The starting design was a 68-residue minibinder that laid two helices against a mostly helical patch of a bacterial transporter. All structures and binding outcomes here were computed, not measured.

Starting design: SRRRRRILRIIERLFRILERLDNFLMRIIRILKRIFGDTEEVQRLEQFVKNELQELFFALIKMEDAAQ

Target, possibly a single domain of the transporter: MTDADNNNAKSELKSNSQPNNPLHGVKLDDIVTYLEDKYGWEELGSRINIRCFTHDPSVKSSLKFLRRTPWAREKVERLYLKSIR

Predicted starting complex, target first:
């Protein structure tokens, strides 16, 4: 099982439960909490310019948006993976 | 109350519609990038779409909070 790097537009794998996912077992709330603690909202918003980080930000409001928006969640997850190296 | 629960159910349905719209529009953008490349025009369209979708999600989040 692999993340789909193929050109099949129907094959998107966004689940943290997949064994090949480097975020296996990591909750999105942990990711946002870690990034906020590390960067603070202002710096986080400058690195990922999305509304949930720049307008009245909170972990709760960020989770509400990110859980419903795959393209934004991917950006956040990539920053997290970069930040823990 | 029943009215509050009905309103919250309507809002959740709107979230699901918006999620499907978001997925569809991102797919369209990926297709445009494949056909035309990652041109300045495609990048501007992508940013416009993302900005508008964020405004709608944020508005629904605010409405949900007010209804609770």
């Amino acid at each position: 099982m692999t993340d789909a790097d193929n050109n099949n537009a129907k094959s998107e794998l966004k689940s943290n439960s997949q064994p090949n996912n480097p975020l296996h077992g990591v909750k999105l709330d942990d990711i946002v909490t870690y990034l906020e603690d590390k960067y603070g909202w202002e710096e986080l918003g400058s690195r990922i310019n999305i509304r949930c980080f720049t307008h009245d930000p909170s972990v709760k409001s960020s989770l509400k948006f990110l859980r419903r928006t795959p393209w934004a969640r991917e950006k956040v997850e990539r920053l997290y993976l970069k930040s823990i190296r | 109350s029943r009215r509050r629960r009905r309103i919250l159910r309507i809002i959740e349905r709107l979230f699901r519609i918006l999620e499907r719209l978001d997925n569809f529009l991102m797919r369209i953008i990926r297709i445009l990038k494949r056909i035309f490349g990652d041109t300045e025009e495609v990048q501007r369209l992508e940013q416009f779409v993302k900005n508008e979708l964020q405004e709608l999600f944020f508005a629904l989040i605010k409405m949900e909070d007010a209804a609770q």

On the binder's first helix, Glu12, Phe15 and Glu19 surrounded target Arg68, while Asp22 and Met26 met target Trp71. On the second, Lys50 also leaned on Trp71, and Gln54, Phe57 and Ile61 gathered around target Phe65. Binder Glu55 and Phe58 engaged target Arg51, and binder Asp65 formed a salt bridge with target Lys64.

The first step mutated binder asparagine 23 to arginine, which was predicted to improve binding. The asparagine, on the first helix, had only grazed target Pro70, and the arginine found no lasting partner, so the contacts did not explain the gain. Arg23 was carried forward.

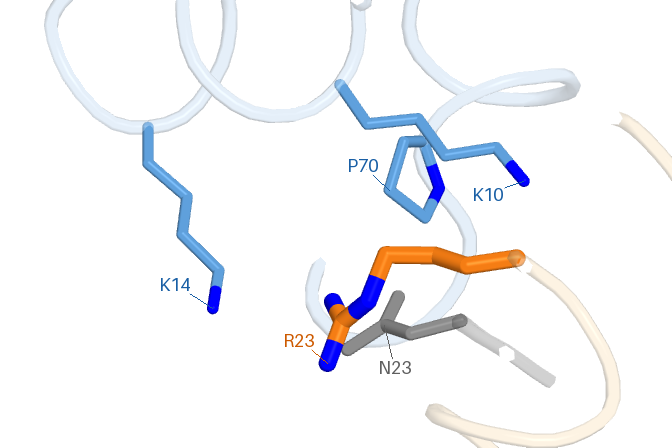
Asparagine 23 to arginine near target Lys10, Lys14 and Pro70, with the old side chain gray, the new one orange and target residues blue. Each close-up shows one of several predicted models, with close polar atoms joined by dashes; only those that persist from model to model count as bonds in the text.

The next step changed phenylalanine 15 to leucine, phenylalanine 57 to tyrosine, phenylalanine 58 to methionine and aspartate 65 to serine. The result was expected to be a much weaker binder and was dropped. Leu15 and Tyr57 kept their predecessors' contacts, the tyrosine adding target Thr69. However, Met58 left target Arg51 for Cys52 and Phe65, and neutral Ser65 lost the salt bridge to target Lys64.

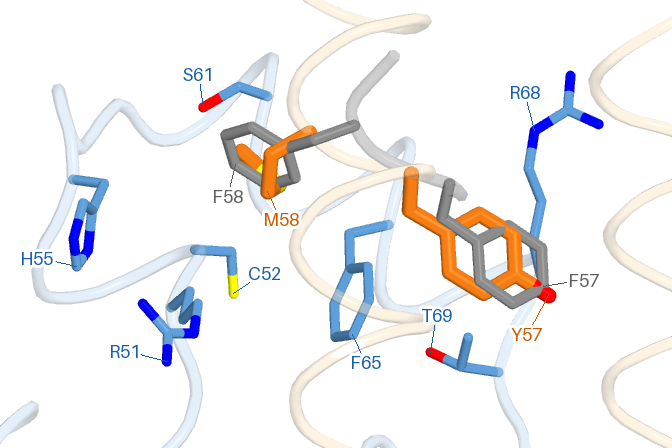
Phenylalanine 57 to tyrosine and phenylalanine 58 to methionine, with target Arg51, Cys52, Phe65 and Arg68.

Tried alone, phenylalanine 58 to methionine was predicted to impair binding severely and was not kept. The flexible side chain again settled against target Cys52 and Phe65, suggesting that these contacts could not replace the ring's packing against target Arg51.

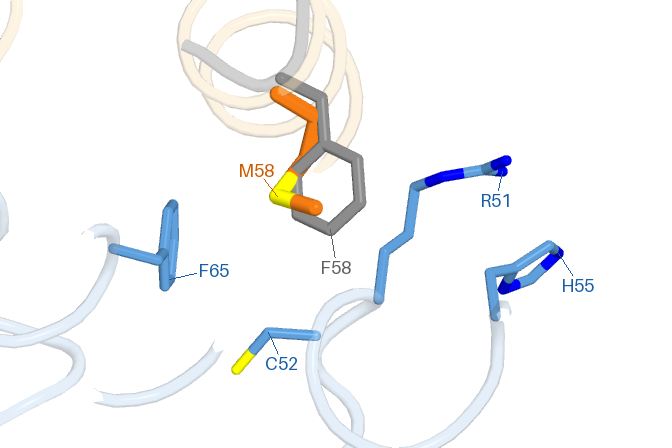
Phenylalanine 58 to methionine beside target Arg51, Cys52, His55 and Phe65.

Mutating isoleucine 31 to glutamate left predicted binding about the same. Neither side chain at this first-helix position made steady contact with the target, and the best design so far retained isoleucine.

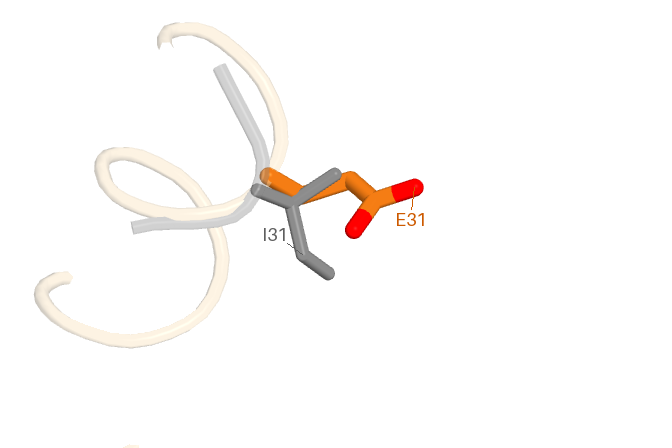
Isoleucine 31 to glutamate, with no target residue close enough to draw.

With methionine 26 changed to valine, the design was expected to be a far weaker binder. Methionine had rested against target Trp71, whereas the short, branched valine apparently could not reach the ring. Met26 stayed.

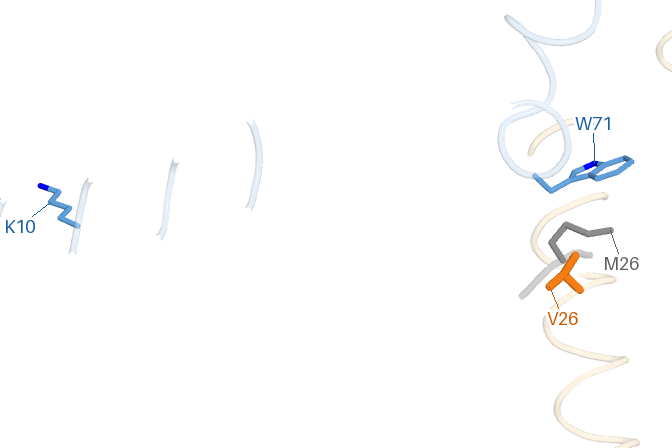
Methionine 26 to valine, with target Lys10 and Trp71.

The following step combined isoleucine 31 to glutamate, asparagine 51 to aspartate, glutamate 55 to isoleucine and phenylalanine 58 to leucine. It was predicted to improve binding, and all four mutations entered the best design so far. Glu31 still had no partner, but the others clustered at target Arg51. Asp51 brushed it, Ile55 replaced a salt bridge with nonpolar packing, and Leu58 held on to it while adding target Cys52. Aliphatic side chains can suit arginine's hydrocarbon stem, though no single mutation could be credited.

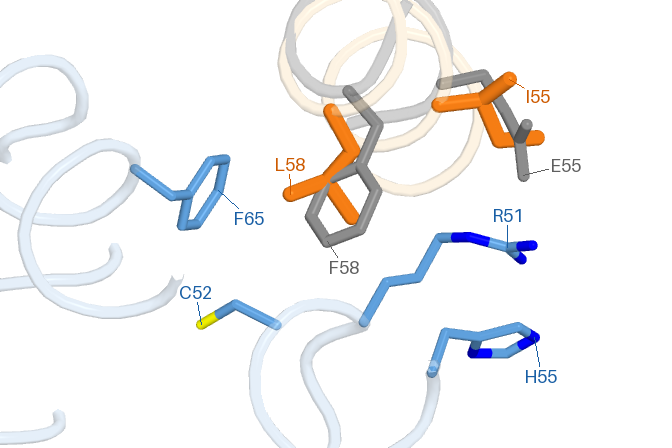
Phenylalanine 58 to leucine and glutamate 55 to isoleucine, near target Arg51, Cys52 and Phe65.

Together, phenylalanine 15 to arginine, aspartate 22 to glutamate and isoleucine 61 to alanine were predicted to impair binding greatly and were discarded. The binder could no longer be placed reliably, leaving only the old contacts as clues. The mutations put a positive charge where the binder had met target Arg68, lengthened the hydrogen-bond partner of target Trp71, and trimmed a side chain that had covered target Lys64 and Phe65.

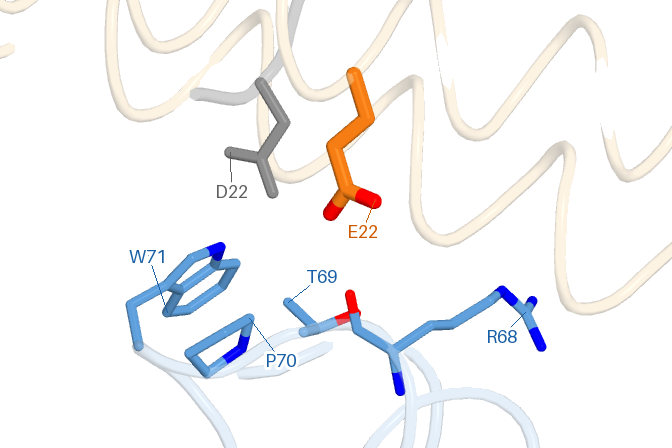
Aspartate 22 to glutamate, with target Arg68, Thr69, Pro70 and Trp71.

Changing glutamate 19 to asparagine, aspartate 22 to glutamate and glutamate 64 to phenylalanine was expected to give a much weaker binder, so the set was rejected. Its position on the target was uncertain. Neutral asparagine could not replace Glu19's salt bridge to target Arg68, and the longer Glu22 may have fitted poorly at target Trp71. Binder Glu64 had made only a glancing contact with target Lys64.

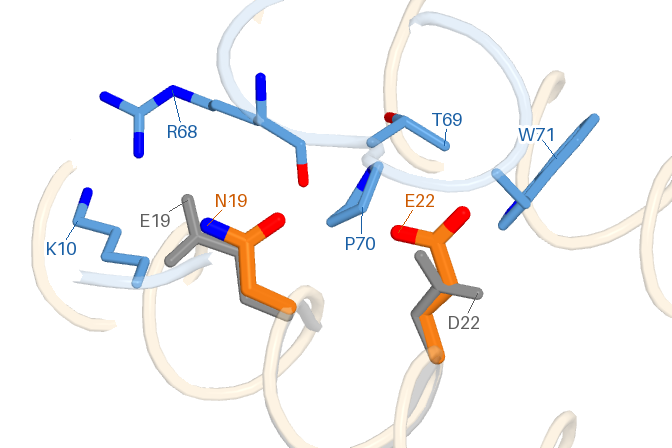
Aspartate 22 to glutamate and glutamate 19 to asparagine near target Arg68 and Trp71, with the variant laid onto the earlier design's pose.

Next came arginine 23 to glutamate, glutamine 54 to leucine and phenylalanine 57 to threonine, which were predicted to impair binding sharply and were not adopted. No dependable pose emerged. Gln54 had nestled among target Ile50, Arg51, Phe65 and Trp71 and hydrogen-bonded to the Arg51 backbone, which a leucine side chain cannot do. Threonine also offered much less surface than the ring that had covered target Phe65 and Arg68.

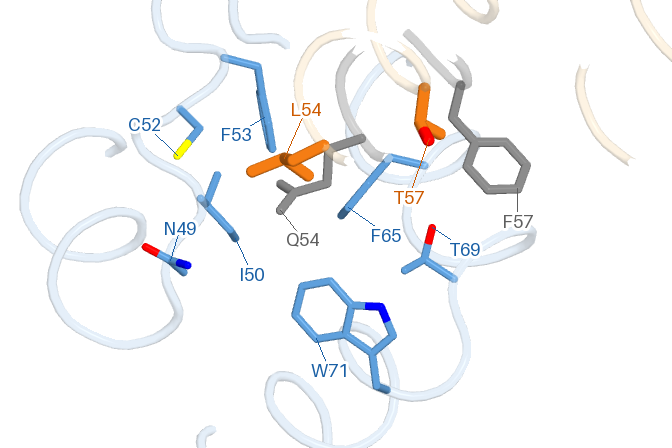
Glutamine 54 to leucine and phenylalanine 57 to threonine, with target Ile50, Phe65 and Trp71.

A variant with lysine 50 mutated to methionine was expected to be a far weaker binder, and Lys50 remained. Both side chains lay against target Trp71, and the variant even gained contacts, from binder Phe57 to target Thr69 and from binder Leu58 to target Phe65. The contacts did not account for the loss.

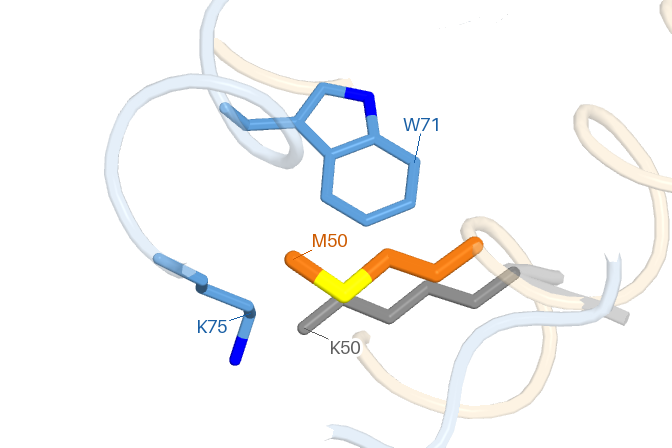
Lysine 50 to methionine beside target Trp71 and Lys75.

Phenylalanine 15 to isoleucine, aspartate 51 to serine and glutamate 64 to asparagine were jointly predicted to impair binding heavily and were set aside. The variant had no trustworthy placement. Phe15 had lain along target Arg68, while the two acids had only skimmed target Arg51 and Lys64. Either the new shape at position 15 or the loss of negative charge facing a basic surface could have mattered.

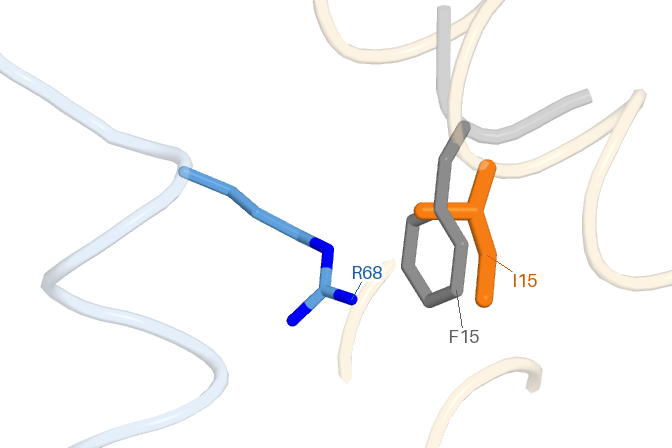
Phenylalanine 15 to isoleucine, with target Arg68.

Another step changed phenylalanine 15 to leucine, phenylalanine 57 to methionine and leucine 58 to methionine. This variant was expected to be a stronger binder and became the best design so far. Leu15 still met target Arg68, and Met57 still met target Phe65 and Arg68. Met58 spanned target Arg51, Cys52, Ser61 and Phe65. Further along, binder Ile61 reached target Ser61, binder Lys62 hydrogen-bonded to the backbone of target Asp56, and binder Asp65 paired with target Lys60. Unlike in its earlier appearances, Met58 retained contact with Arg51, so its value probably depended on its neighbors.

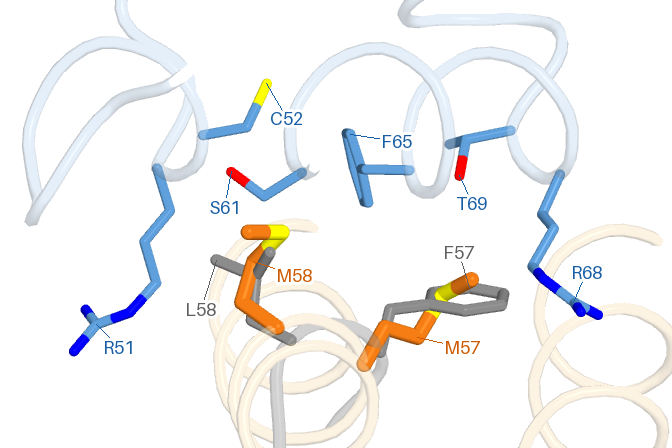
Leucine 58 to methionine and phenylalanine 57 to methionine, among target Arg51, Cys52, Ser61, Phe65 and Arg68.

Mutating aspartate 22 to leucine, methionine 26 to leucine, methionine 57 to aspartate and isoleucine 61 to lysine was predicted to impair binding severely, and none was kept. The pose became unreliable. Leu22 could not hydrogen-bond to target Trp71, and two nonpolar partners of target Phe65 became charged, which would probably make them costly to bury.

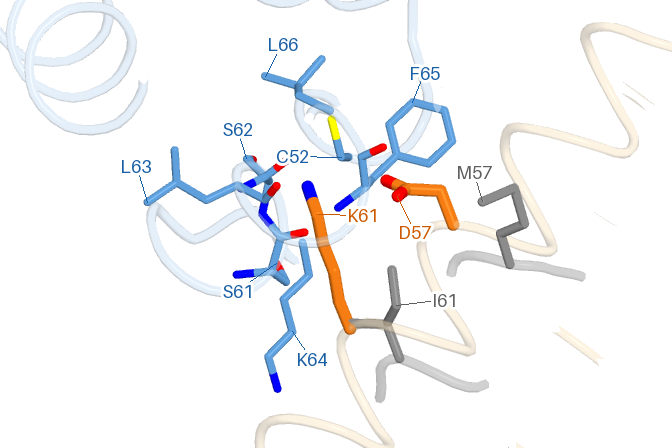
Isoleucine 61 to lysine and methionine 57 to aspartate near target Ser61, Lys64 and Phe65, with the variant laid onto the earlier design's pose.

Reverting arginine 23 to asparagine made little difference to predicted binding. By then the arginine formed a salt bridge with target Glu12 and rested on target Pro70, whereas asparagine only grazed the proline. Those contacts seemed to add little in this setting, though Arg23 was retained.

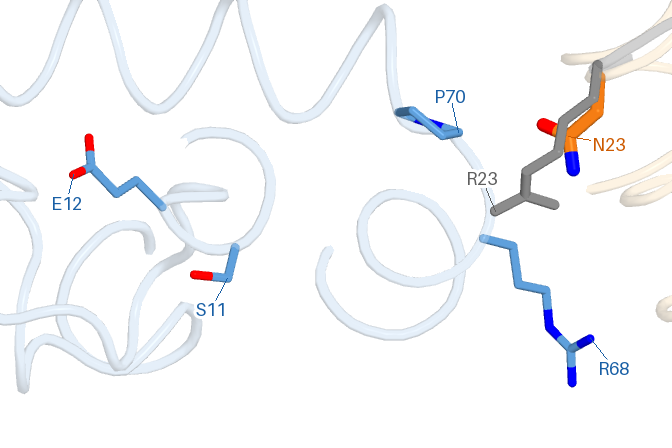
Arginine 23 to asparagine, with target Glu12 and Pro70.

The next variant carried aspartate 22 to asparagine, lysine 50 to glutamate, methionine 58 to alanine and isoleucine 61 to aspartate. It was expected to be a much weaker binder and went no further. Asn22 preserved the hydrogen bond to target Trp71, Glu50 paired with target Lys75, and Asp61 paired with target Lys64 and Arg68. But the broad packing of Met58 and Ile61 disappeared, as did binder Lys62's hydrogen bond to target Asp56. The new salt bridges apparently could not compensate.

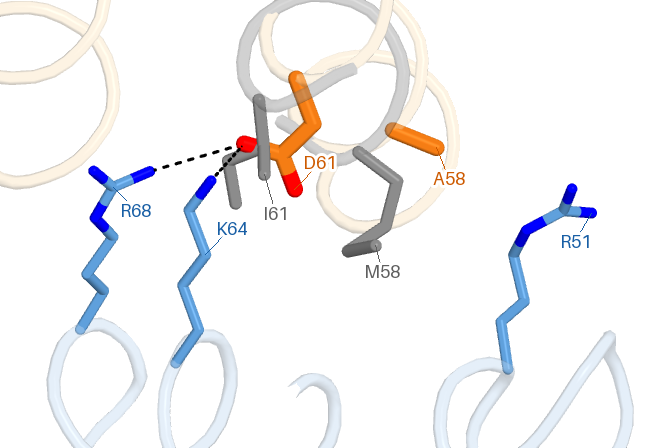
Isoleucine 61 to aspartate and methionine 58 to alanine near target Arg51, Lys64 and Arg68, with the old binder laid onto the new pose.

Leucine 15 to aspartate, methionine 26 to phenylalanine, lysine 50 to isoleucine and methionine 57 to tyrosine were together predicted to impair binding greatly and were dropped. Phe26 and Ile50 still touched target Trp71, and Tyr57 added target Thr69. Asp15 gained a salt bridge to target Arg68, but the binder shifted and its Glu12 and Glu19 lost theirs, plausibly a poor exchange.

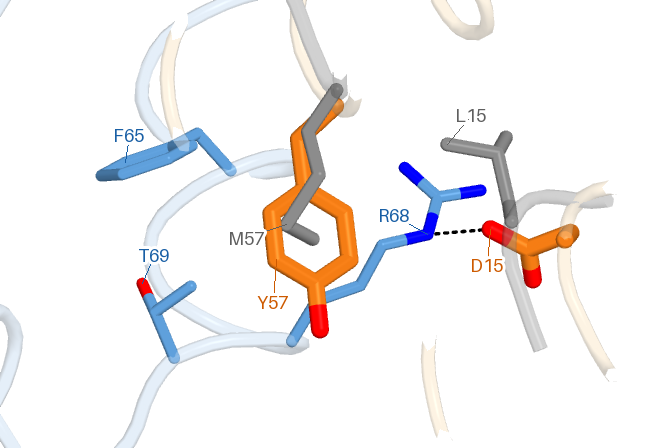
Methionine 57 to tyrosine and leucine 15 to aspartate, with target Phe65, Arg68 and Thr69.

Returning isoleucine 55 to glutamate was expected to leave binding essentially unchanged. Glutamate lay against target Arg51 as isoleucine had, without recovering its original salt bridge, so the position appeared to accept either. The best design so far kept Ile55.

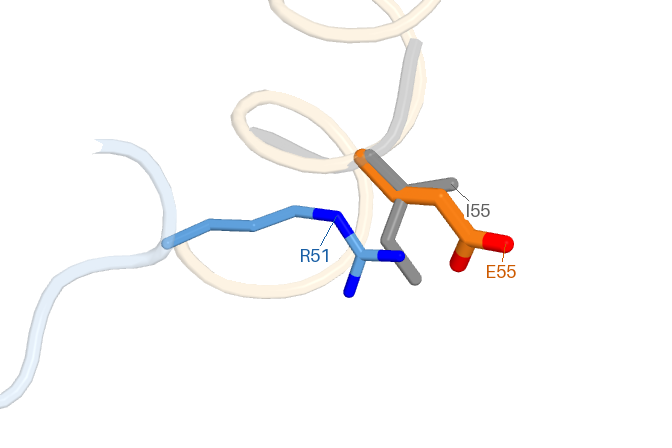
Isoleucine 55 to glutamate beside target Arg51.

With glutamate 19 to tyrosine, glutamine 54 to isoleucine and methionine 57 to isoleucine, the design was expected to be a far weaker binder and was rejected. Tyr19 still leaned on target Arg68, but that arginine lost its salt bridges to binder positions 12 and 19 and its packing with positions 15 and 57. Ile54 stayed among nonpolar target residues but lacked the hydrogen bond to the backbone of target Arg51, and binder Ile55 also lost touch with that residue. Loosening the hold on both arginines was a likely cause.

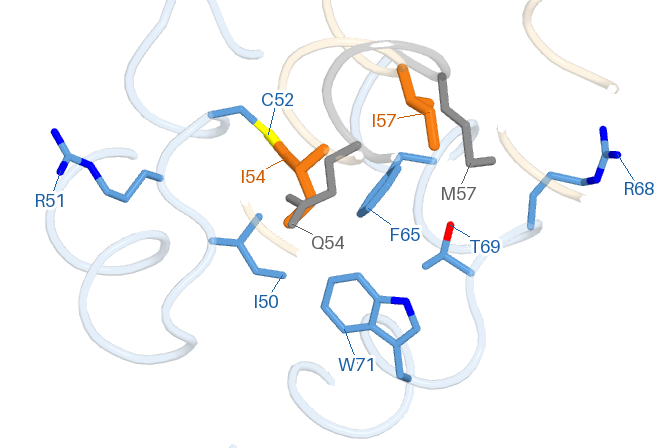
Glutamine 54 to isoleucine and methionine 57 to isoleucine, with target Ile50, Arg51, Phe65, Arg68 and Trp71.

Mutating leucine 15 to glycine was predicted to impair binding, so leucine stayed. Without a side chain, the position no longer met target Arg68. Binder Glu12 and Glu19 lost their salt bridges to that arginine, which paired with binder Glu64 instead, and Met58 slipped off target Ser61. The leucine may have helped hold Arg68 between the first helix's glutamates, and glycine also tends to loosen helices.

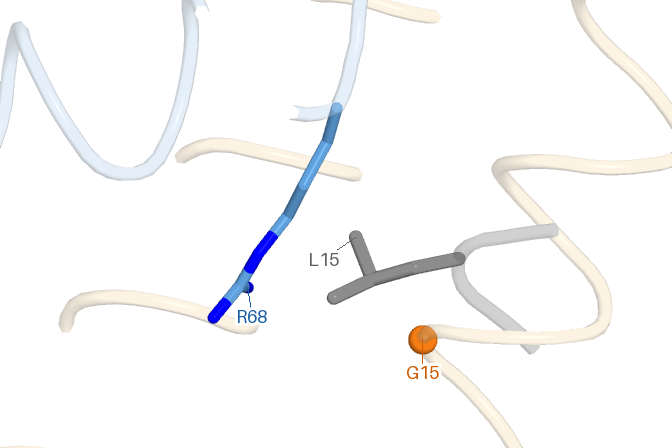
Leucine 15 to glycine, with target Arg68.

The best design overall came from the step that introduced Leu15, Met57 and Met58, and it also carried Arg23, Glu31, Asp51 and Ile55. It was expected to be a much stronger binder than the starting design, and its interface was predicted with confidence.

Final design: SRRRRRILRIIERLLRILERLDRFLMRIIRELKRIFGDTEEVQRLEQFVKDELQILMMALIKMEDAAQ

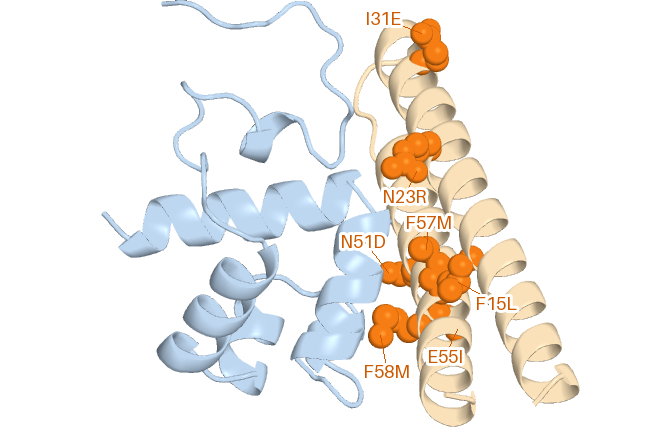
The whole final complex, with the target pale blue, the binder pale orange and side chains that differ from the start as orange spheres.

Against this target, the predictions favored nonpolar packing bordered by acidic residues. Target Arg68 was best served by a hydrophobic side chain, leucine or phenylalanine, at binder position 15, flanked by Glu12 and Glu19. At target Trp71, they favored a hydrogen bond from Asp22, the reach of Met26, and lysine over methionine at position 50. The binder's second helix did best with Gln54 bonded to the target backbone, with Met57, Met58 and Ile61 around target Phe65, and with position 58 still touching target Arg51. At the edge of the final interface, binder Lys62 paired with target Asp56, and binder Glu64 and Asp65 with target lysines. Binder positions 31 and 55 tolerated the alternatives tried, as did position 23 in the final design.

The predictions disfavored shortening Met26, removing the side chain at position 15, and drawing position 58 away from target Arg51. Variants that put charges at binder positions 15, 57 or 61, or replaced Glu19, Asp22 or Gln54, also fared poorly, although those mutations always came with others. New salt bridges did not rescue designs that gave up packing to make them.